# A nanobody surface for a DUF1493 family protein

The most distinctive residue of this site is a tryptophan, a broad aromatic surface in a loop that follows a short run of charged and polar helix residues. The target is a DUF1493 family protein from bacteria, and the binder is a nanobody. Every structure here, and every verdict on binding, comes out of a predictive model and not from a bench experiment.

Target sequence: MDIDATVHGLIEKHFWKMDNDTSLSDGDHVVLPEDMNSFLNDYSESLNVYIESFNFRRYFPNTGIWVLPNAILPEYLKTDHHKPEPLTVQMFIESAKAGRWLYD

Starting nanobody sequence: DVQLQASGGGSVQAGGSLRLSCVASQNIFSTNPVGWYRQVPGSQRERVALIYKEDAYYAGSVEGRFTISRDNAKNSIYLQMNNLKPEDSAVYYCRAQGSLNYWGQGTQVTVSS

A model of the two together, with the target as the first chain:
């Protein structure tokens, strides 16, 4: 199995053609969270990658439109205040080679 | 804020054609990935077509029947839908990278057999 080619095939399937150093979470190629969830499922299944440690909100923080302060909202509604961390195609390639998500 | 308006939906018999339009309030389509999505009530939105740079991407279920295009001078994208089938019935949305997670109002497409 050519891991690099398989990851790029999945990227094109769910998004569009990207280079290894392209980030999906910031910059010019930010993807939709809904498409990222579909990609992650396909990626884990197709490449047999254990993604239990993948932290979605680290890369796709809630930007919220709630008028209420975070202190009184349930956790799933809270606005995140951190910037998205970079999430590159290369990170998916390296994790697939390892059989598990490497960036926790 | 960038606003997106999808239009051109309607009712048509199976085998017919429709052309959807999406107009942006600002010039965001020339440099950003832009796409059409659809949603049947009770299901998640699914991507139908996307255009980025010189490449177009299609869902397998619509390939060969639908064509996405872009007119940068009019800040618009289009979806030409040919040989429509009842399973194409859905609310269609346009979305561009660089717009703030705003789906806007969709346009209903209804294909009767």
């Amino acid at each position: 199995m050519d891991i690099d080619a398989t990851v790029h095939g999945l990227i094109e399937k769910h998004f569009w053609k990207m280079d290894n150093d392209t980030s999906l979470s910031d910059g010019d190629h930010v993807v939709l969270p809904e498409d990222m969830n579909s990609f992650l499922n396909d990626y884990s299944e197709s490449l047999n990658v254990y993604i239990e440690s993948f932290n979605f909100r680290r890369y796709f923080p809630n930007t919220g439109i709630w008028v209420l302060p975070n202190a009184i909202l349930p956790e799933y509604l809270k606005t995140d205040h951190h910037k998205p961390e970079p999430l590159t195609v290369q990170m998916f390639i390296e994790s697939a080679k390892a059989g598990r998500w490497l960036y926790d | 804020d960038v606003q997106l308006q999808a239009s051109g939906g309607g009712s048509v018999q199976a085998g017919g054609s429709l052309r959807l339009s999406c107009v942006a309030s600002q010039n965001i389509f020339s440099t950003n990935p832009v796409g059409w999505y659809r949603q049947v009530p009770g299901s998640q939105r699914e991507r139908v077509a996307l255009i980025y740079k010189e490449d177009a991407y299609y869902a397998g279920s619509v390939e060969g029947r639908f064509t996405i295009s872009r007119d940068n001078a009019k800040n618009s994208i289009y979806l030409q839908m040919n040989n429509l089938k009842p399973e194409d019935s859905a609310v269609y949305y346009c979305r561009a990278q660089g717009s703030l997670n705003y789906w806007g109002q969709g346009t209903q497409v209804t294909v009767s057999s």

Residues are numbered sequentially along each chain, not by an antibody scheme.

## The site and the starting contacts

The tryptophan is the target's W16. Beside it lie helix residues E12, K13 and H14 and loop residues F15 and K17. A second loop, D28 to L32, supplies polar and then greasy surface, and E34 and D35 follow on a helix.

In the starting nanobody, P33 (CDR1) and L50, Y52 and Y57 (CDR2) all rest against W16. Y52 also touches H29, and Y57 hydrogen-bonds to the backbone of K17. Framework R47 contacts F15 and hydrogen-bonds to the backbone of H14 and F15. Y37, R95 and W103 lie against L32, with Y37 also hydrogen-bonded to D35.

## CDR2 and CDR3 beside W16 and L32

The first mutation is Y57N, in CDR2. The predicted affinity of the Y57N variant, set against the starting design, comes out even. Binder Y57 covers W16 and bonds to the backbone of K17; N57 gives up both but hydrogen-bonds to the backbone of F15. R47 loses its contacts with H14 and F15. Perhaps the new polar contact offsets some of the loss, though the contacts do not fully explain a tie. The starting design stays the working design.

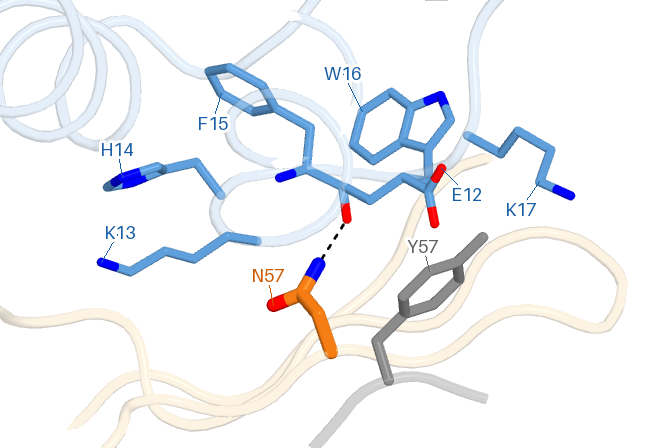
Close-up of Y57N, with the old side chain gray, the new one orange and target residues E12, K13, H14, F15, W16 and K17 blue. Throughout, dashed lines are the polar contacts of just the one model drawn; the text follows the consensus of the predictions, so the two can differ.

The next design carries R95Y, in CDR3. Relative to the starting design, R95Y greatly strengthens the modelled association with the target. Both side chains lie against the target's L32, but arginine brings a positive charge to a greasy residue, while tyrosine brings an uncharged aromatic ring, which is probably the better match. Elsewhere, P33 gains contact with H29, and D55 forms a salt bridge with K17. R95Y is carried forward.

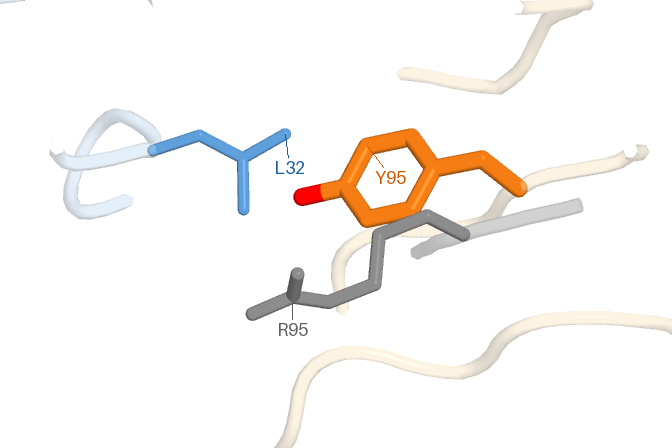
Close-up of R95Y beside target residue L32.

Y57F returns to CDR2. Under Y57F, the interface with the target is predicted to become weaker. In the working design, Y57 touches E12, W16 and K17 and hydrogen-bonds to the backbone of K17. F57 keeps all three contacts and loses the bond, since phenylalanine lacks tyrosine's hydroxyl; that loss is the likeliest reason. Elsewhere, Q97 gains a hydrogen bond to the backbone of D28, and P33 loses H29. The mutation is dropped.

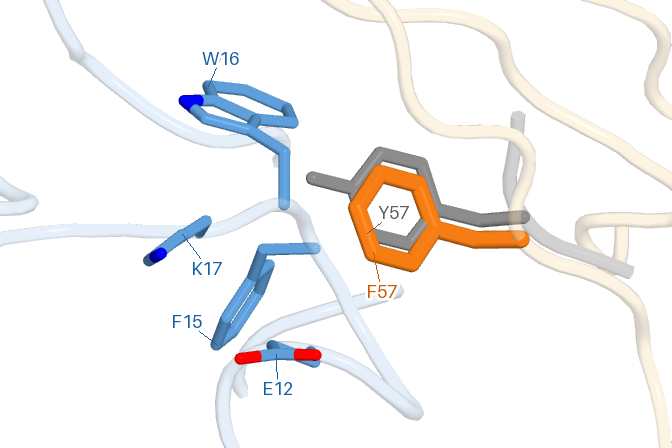
Close-up of Y57F with target residues E12, F15, W16 and K17.

## The CDR3 tip beside the D28 to L32 loop

S99R places a long, charged side chain near the tip of CDR3. With S99R introduced, the computed affinity of the binder for the target holds steady. S99 has no lasting contact with the target, and R99 only grazes D28. Opposite charges could attract here, but no salt bridge appears, which fits the lack of change. Q97 gains contact with V30. The working design stays as it is.

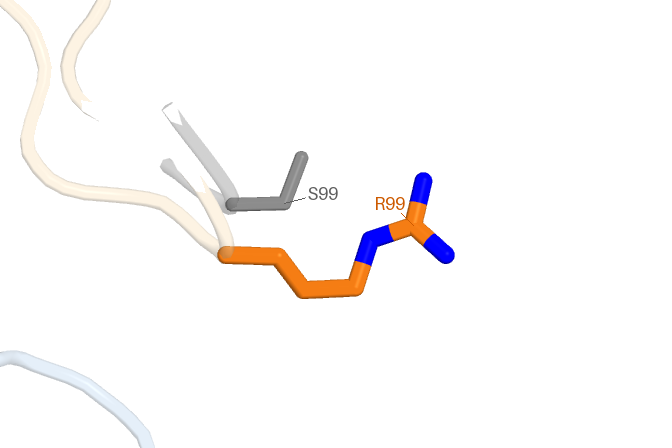
Close-up of S99R, with no target residue near enough to be drawn.

Two mutations now arrive together: Y52F in CDR2 + Q97F in CDR3. With Y52F + Q97F installed, the binder is expected to prove superior. F52 keeps Y52's contacts with W16 and H29 but loses its hydrogen bond to H29. Q97 touches H29 and hydrogen-bonds to the backbone of V30; F97 instead lies against W16, V31 and L32. D55 loses its contacts with K17, including the salt bridge. The added greasy contact at 97 may outweigh the lost polar ones, but this design cannot divide the credit. Both mutations are carried forward.

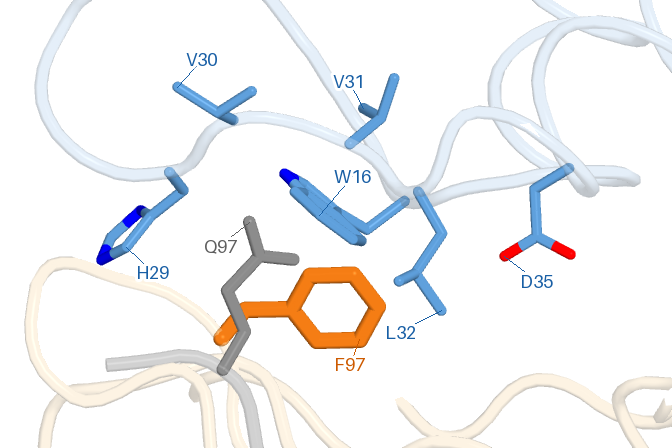
Close-up of Q97F with target residues W16, H29, V30, V31, L32 and D35.

G98A changes the neighbor of F97. The predicted affinity of the G98A variant, set against the working design, comes out ahead. G98 makes only marginal contact with D28 and H29, and A98 makes no lasting contact at all, so any benefit is probably indirect. One candidate is F97, whose backbone gains a hydrogen bond to H29, while F52 loses its contact with that residue. G98A joins the working design.

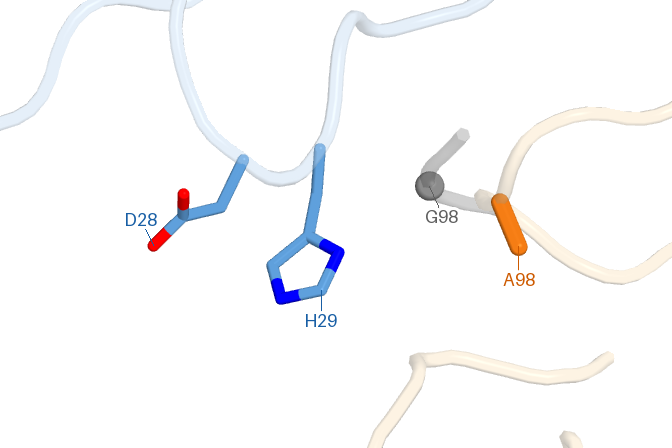
Close-up of G98A with target residues D28 and H29.

S99R is tried again, now in the updated background. Relative to the working design, S99R does not alter the modelled association with the target. Neither S99 nor R99 holds a lasting contact with the target, so a neutral result is unsurprising. Framework Q44 loses its contact with E34, at no visible cost. S99 stays.

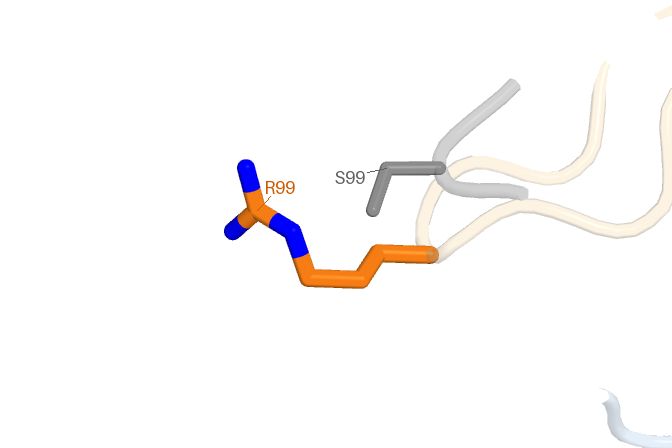
Close-up of S99R in the updated design, with no target residue near enough to be drawn.

## CDR2 and the L32 contact revisited

F52Y restores the original tyrosine in CDR2. Under F52Y, the interface with the target is predicted to become neither stronger nor weaker. F52 rests on W16; Y52 does too, and adds a hydrogen bond to H29. The shared aromatic contact with W16 may be what counts, with the extra bond adding little. F52 remains in the working design.

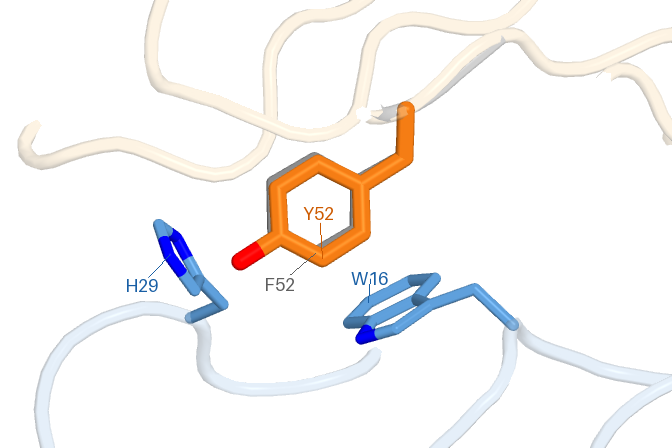
Close-up of F52Y with target residues W16 and H29.

Y95L tests the CDR3 position facing L32. With Y95L introduced, the computed affinity of the binder for the target holds steady. Y95 and L95 both lie against L32, and leucine, like tyrosine, is uncharged and can offer greasy surface, which may be enough. Around them, the backbones of A98 and S99 gain hydrogen bonds to the backbones of V30 and D28, and N101 gains one to the backbone of V30. R47 loses its bond to the backbone of H14, and Y57 loses E12. Y95 is kept.

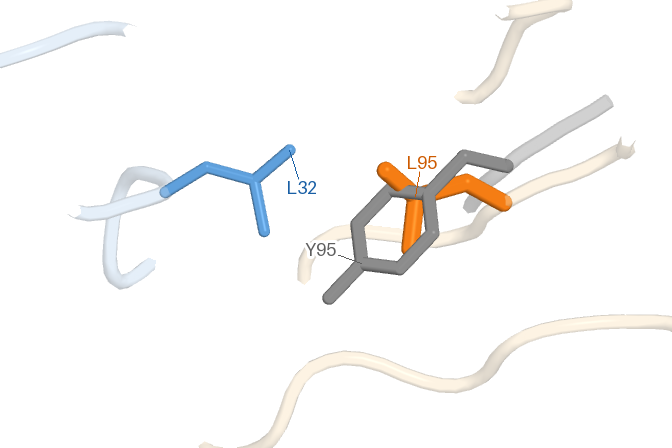
Close-up of Y95L beside target residue L32.

Y57F is tested once more, in the updated background. With Y57F installed, the binder is expected to prove far inferior. Y57 touches E12 and W16 and hydrogen-bonds to the backbone of K17; F57 keeps both contacts but not the bond. As before, the missing hydroxyl is the likely cause. Y57 stays.

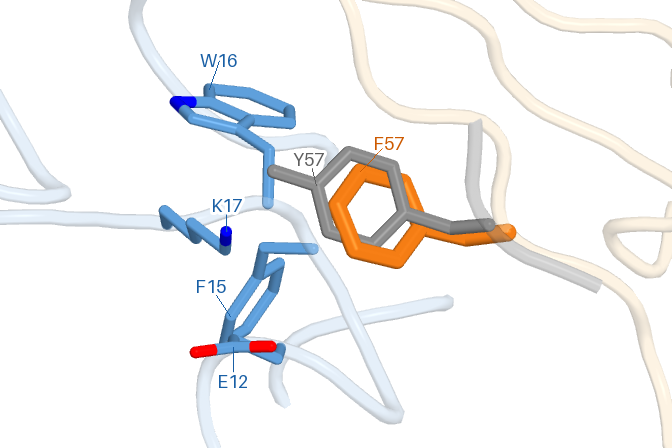
Close-up of Y57F in the updated design, with target residues E12, F15, W16 and K17.

D55N + Y57V changes two CDR2 positions together. The predicted affinity of the D55N + Y57V variant, set against the working design, comes out far behind. D55 forms a salt bridge with K17, and Y57 contacts E12 and W16 and bonds to the backbone of K17. The model does not settle on a reliable placement for the variant, so its new contacts cannot be read. Asparagine has no charge to pair with K17, and valine is smaller than tyrosine and has no hydroxyl; either loss, or both, could be responsible. Neither mutation is kept.

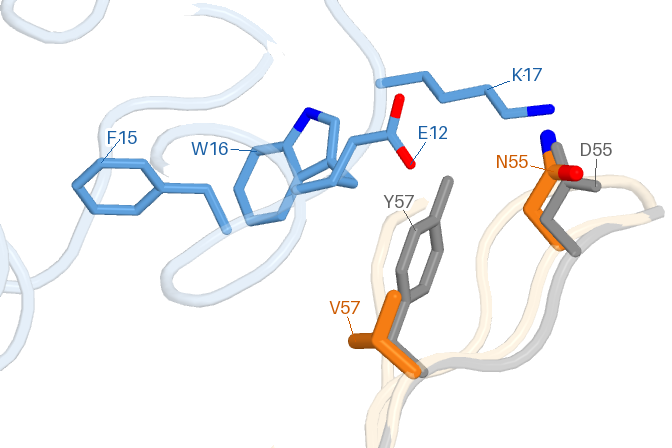
Close-up of Y57V and D55N, laid onto the earlier design's pose, with target residues E12, F15, W16 and K17.

K53R exchanges one positively charged CDR2 side chain for another. Relative to the working design, K53R does not alter the modelled association with the target. Neither K53 nor R53 has a lasting contact with the target, and the charge is the same, so little is expected to change. K53 stays.

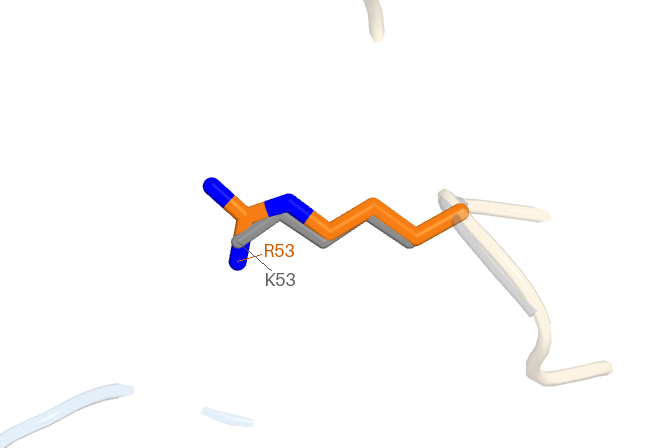
Close-up of K53R, with no target residue near enough to be drawn.

## Position 97 against the greasy patch

F97Q restores the original glutamine on its own. Under F97Q, the interface with the target is predicted to become weaker. F97 covers W16, V31 and L32, and its backbone bonds to H29. Q97 touches H29, V30 and V31 and hydrogen-bonds to the backbone of V30, while F52 regains H29. The polar side chain loses W16 and L32, and its new bond probably does not repay that. F97 stays.

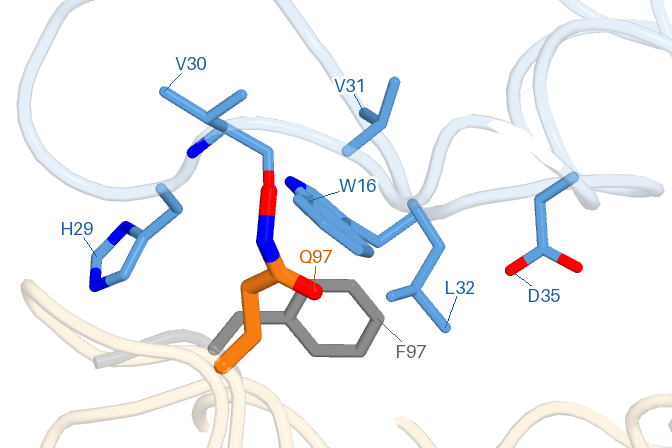
Close-up of F97Q with target residues W16, H29, V30, V31, L32 and D35.

K53R + F97Q combines two mutations already seen singly. With K53R + F97Q introduced, the computed affinity of the binder for the target falls. R53 again has no lasting contact. Q97 touches W16, H29 and V30, keeps the backbone bond to H29 and adds a bond to the backbone of V30, but loses V31 and L32. R45 gains a salt bridge with E34, F52 gains H29 and Q44 loses E34. Since K53R alone is neutral and F97Q alone is weaker, the glutamine is the likely cause. The working design is unchanged.

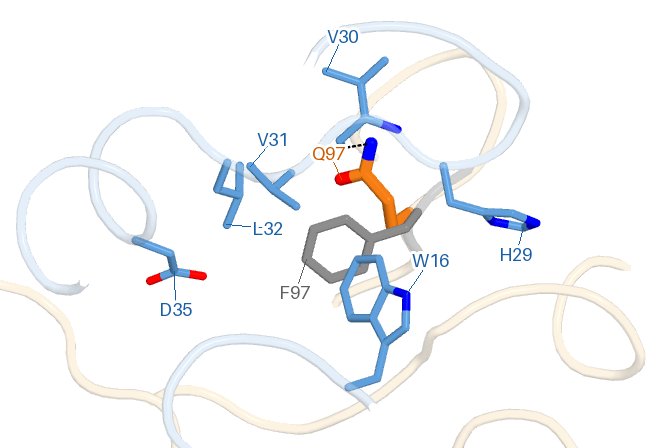
Close-up of F97Q from the paired design, with target residues W16, H29, V30, V31, L32 and D35.

F97L keeps the position greasy but removes the ring. With F97L installed, the binder is expected to prove inferior. L97 touches W16, H29 and V30, losing V31, L32 and the backbone bond to H29. F52 gains H29, while N32 loses it. Leucine is smaller than phenylalanine and not aromatic, so it may simply cover less of this patch. F97 stays.

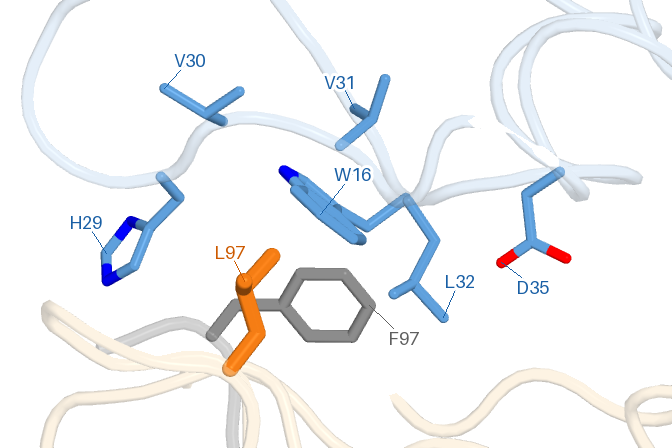
Close-up of F97L with target residues W16, H29, V30, V31, L32 and D35.

Y95R + F97R puts two arginines into CDR3. The predicted affinity of the Y95R + F97R variant, set against the working design, comes out far behind. Y95 sits on L32, and F97 covers W16, V31 and L32. No dependable placement emerges for the variant, so its contacts stay unknown. Two positive charges in place of two aromatic rings probably suit this greasy surface poorly, though the pair does not show how much each contributes. Both are dropped.

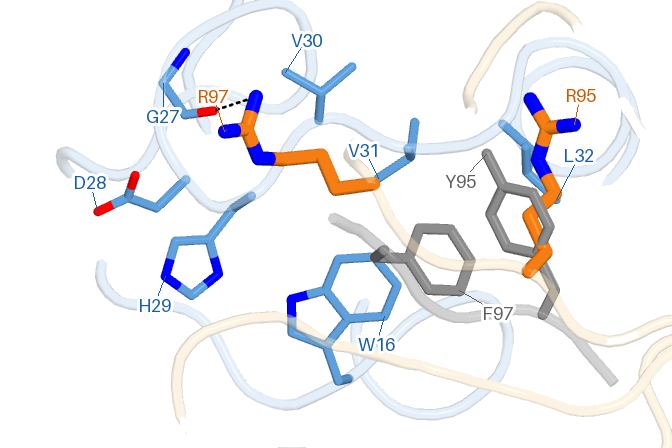
Close-up of F97R and Y95R with target residues W16, G27, D28, H29, V30, V31 and L32.

## CDR1 against W16

P33Y enlarges a CDR1 side chain. Relative to the working design, P33Y greatly weakens the modelled association with the target. P33 is in contact with W16 and H29. The variant has no trustworthy placement, so contacts cannot explain the drop; tyrosine's greater bulk may not fit here. P33 stays.

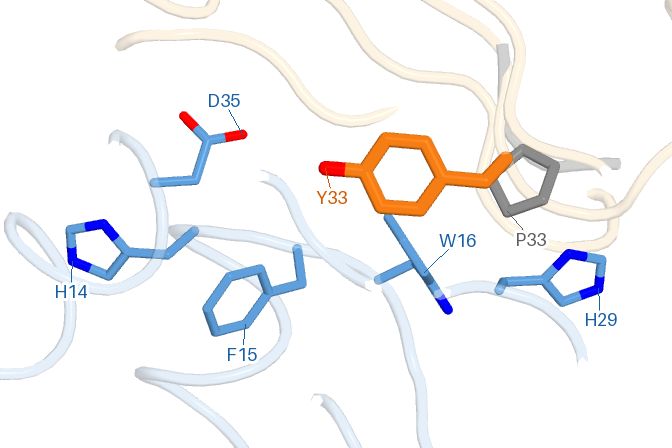
Close-up of P33Y, laid onto the earlier design's pose, with target residues H14, F15, W16, H29 and D35.

## The final interface

The best design is the one reached with G98A. It differs from the starting nanobody by R95Y, Y52F, Q97F and G98A, and is predicted to bind far better.

Final nanobody sequence: DVQLQASGGGSVQAGGSLRLSCVASQNIFSTNPVGWYRQVPGSQRERVALIFKEDAYYAGSVEGRFTISRDNAKNSIYLQMNNLKPEDSAVYYCYAFASLNYWGQGTQVTVSS

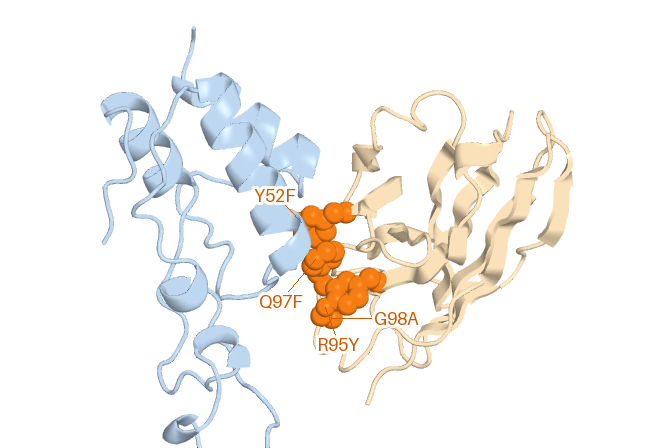
The whole final complex, with the target pale blue, the binder pale orange and the side chains that differ from the start shown as orange spheres.

## What this target wants from a binder

The predictions favor an aromatic, greasy center with a few well-placed polar contacts around it. Binder position 97 is the clearest case: phenylalanine reaches W16, V31 and L32, while glutamine and leucine both lose L32 and are predicted to be weaker. At 95, facing L32, tyrosine and leucine do equally well and both seem preferable to arginine.

Position 57 favors tyrosine, which combines contact with W16 and a hydrogen bond to the backbone of K17. Phenylalanine falls behind twice. Asparagine breaks even, but only in the starting design, where it finds a different backbone bond. At 52, phenylalanine and tyrosine are interchangeable against W16.

Position 33 favors the compact proline over tyrosine, the only alternative tried. At 98, alanine is preferred to glycine, for reasons the contacts only partly show. An acid at 55 can pair with K17, but its value remains uncertain because it was changed only alongside Y57.

Arginine at 53 or 99 brings no predicted gain, as neither position holds a lasting contact. What to avoid is charge facing the W16 and L32 surface, loss of the aromatic ring at 97, and loss of the hydroxyl at 57 with no other hydrogen bond to replace it.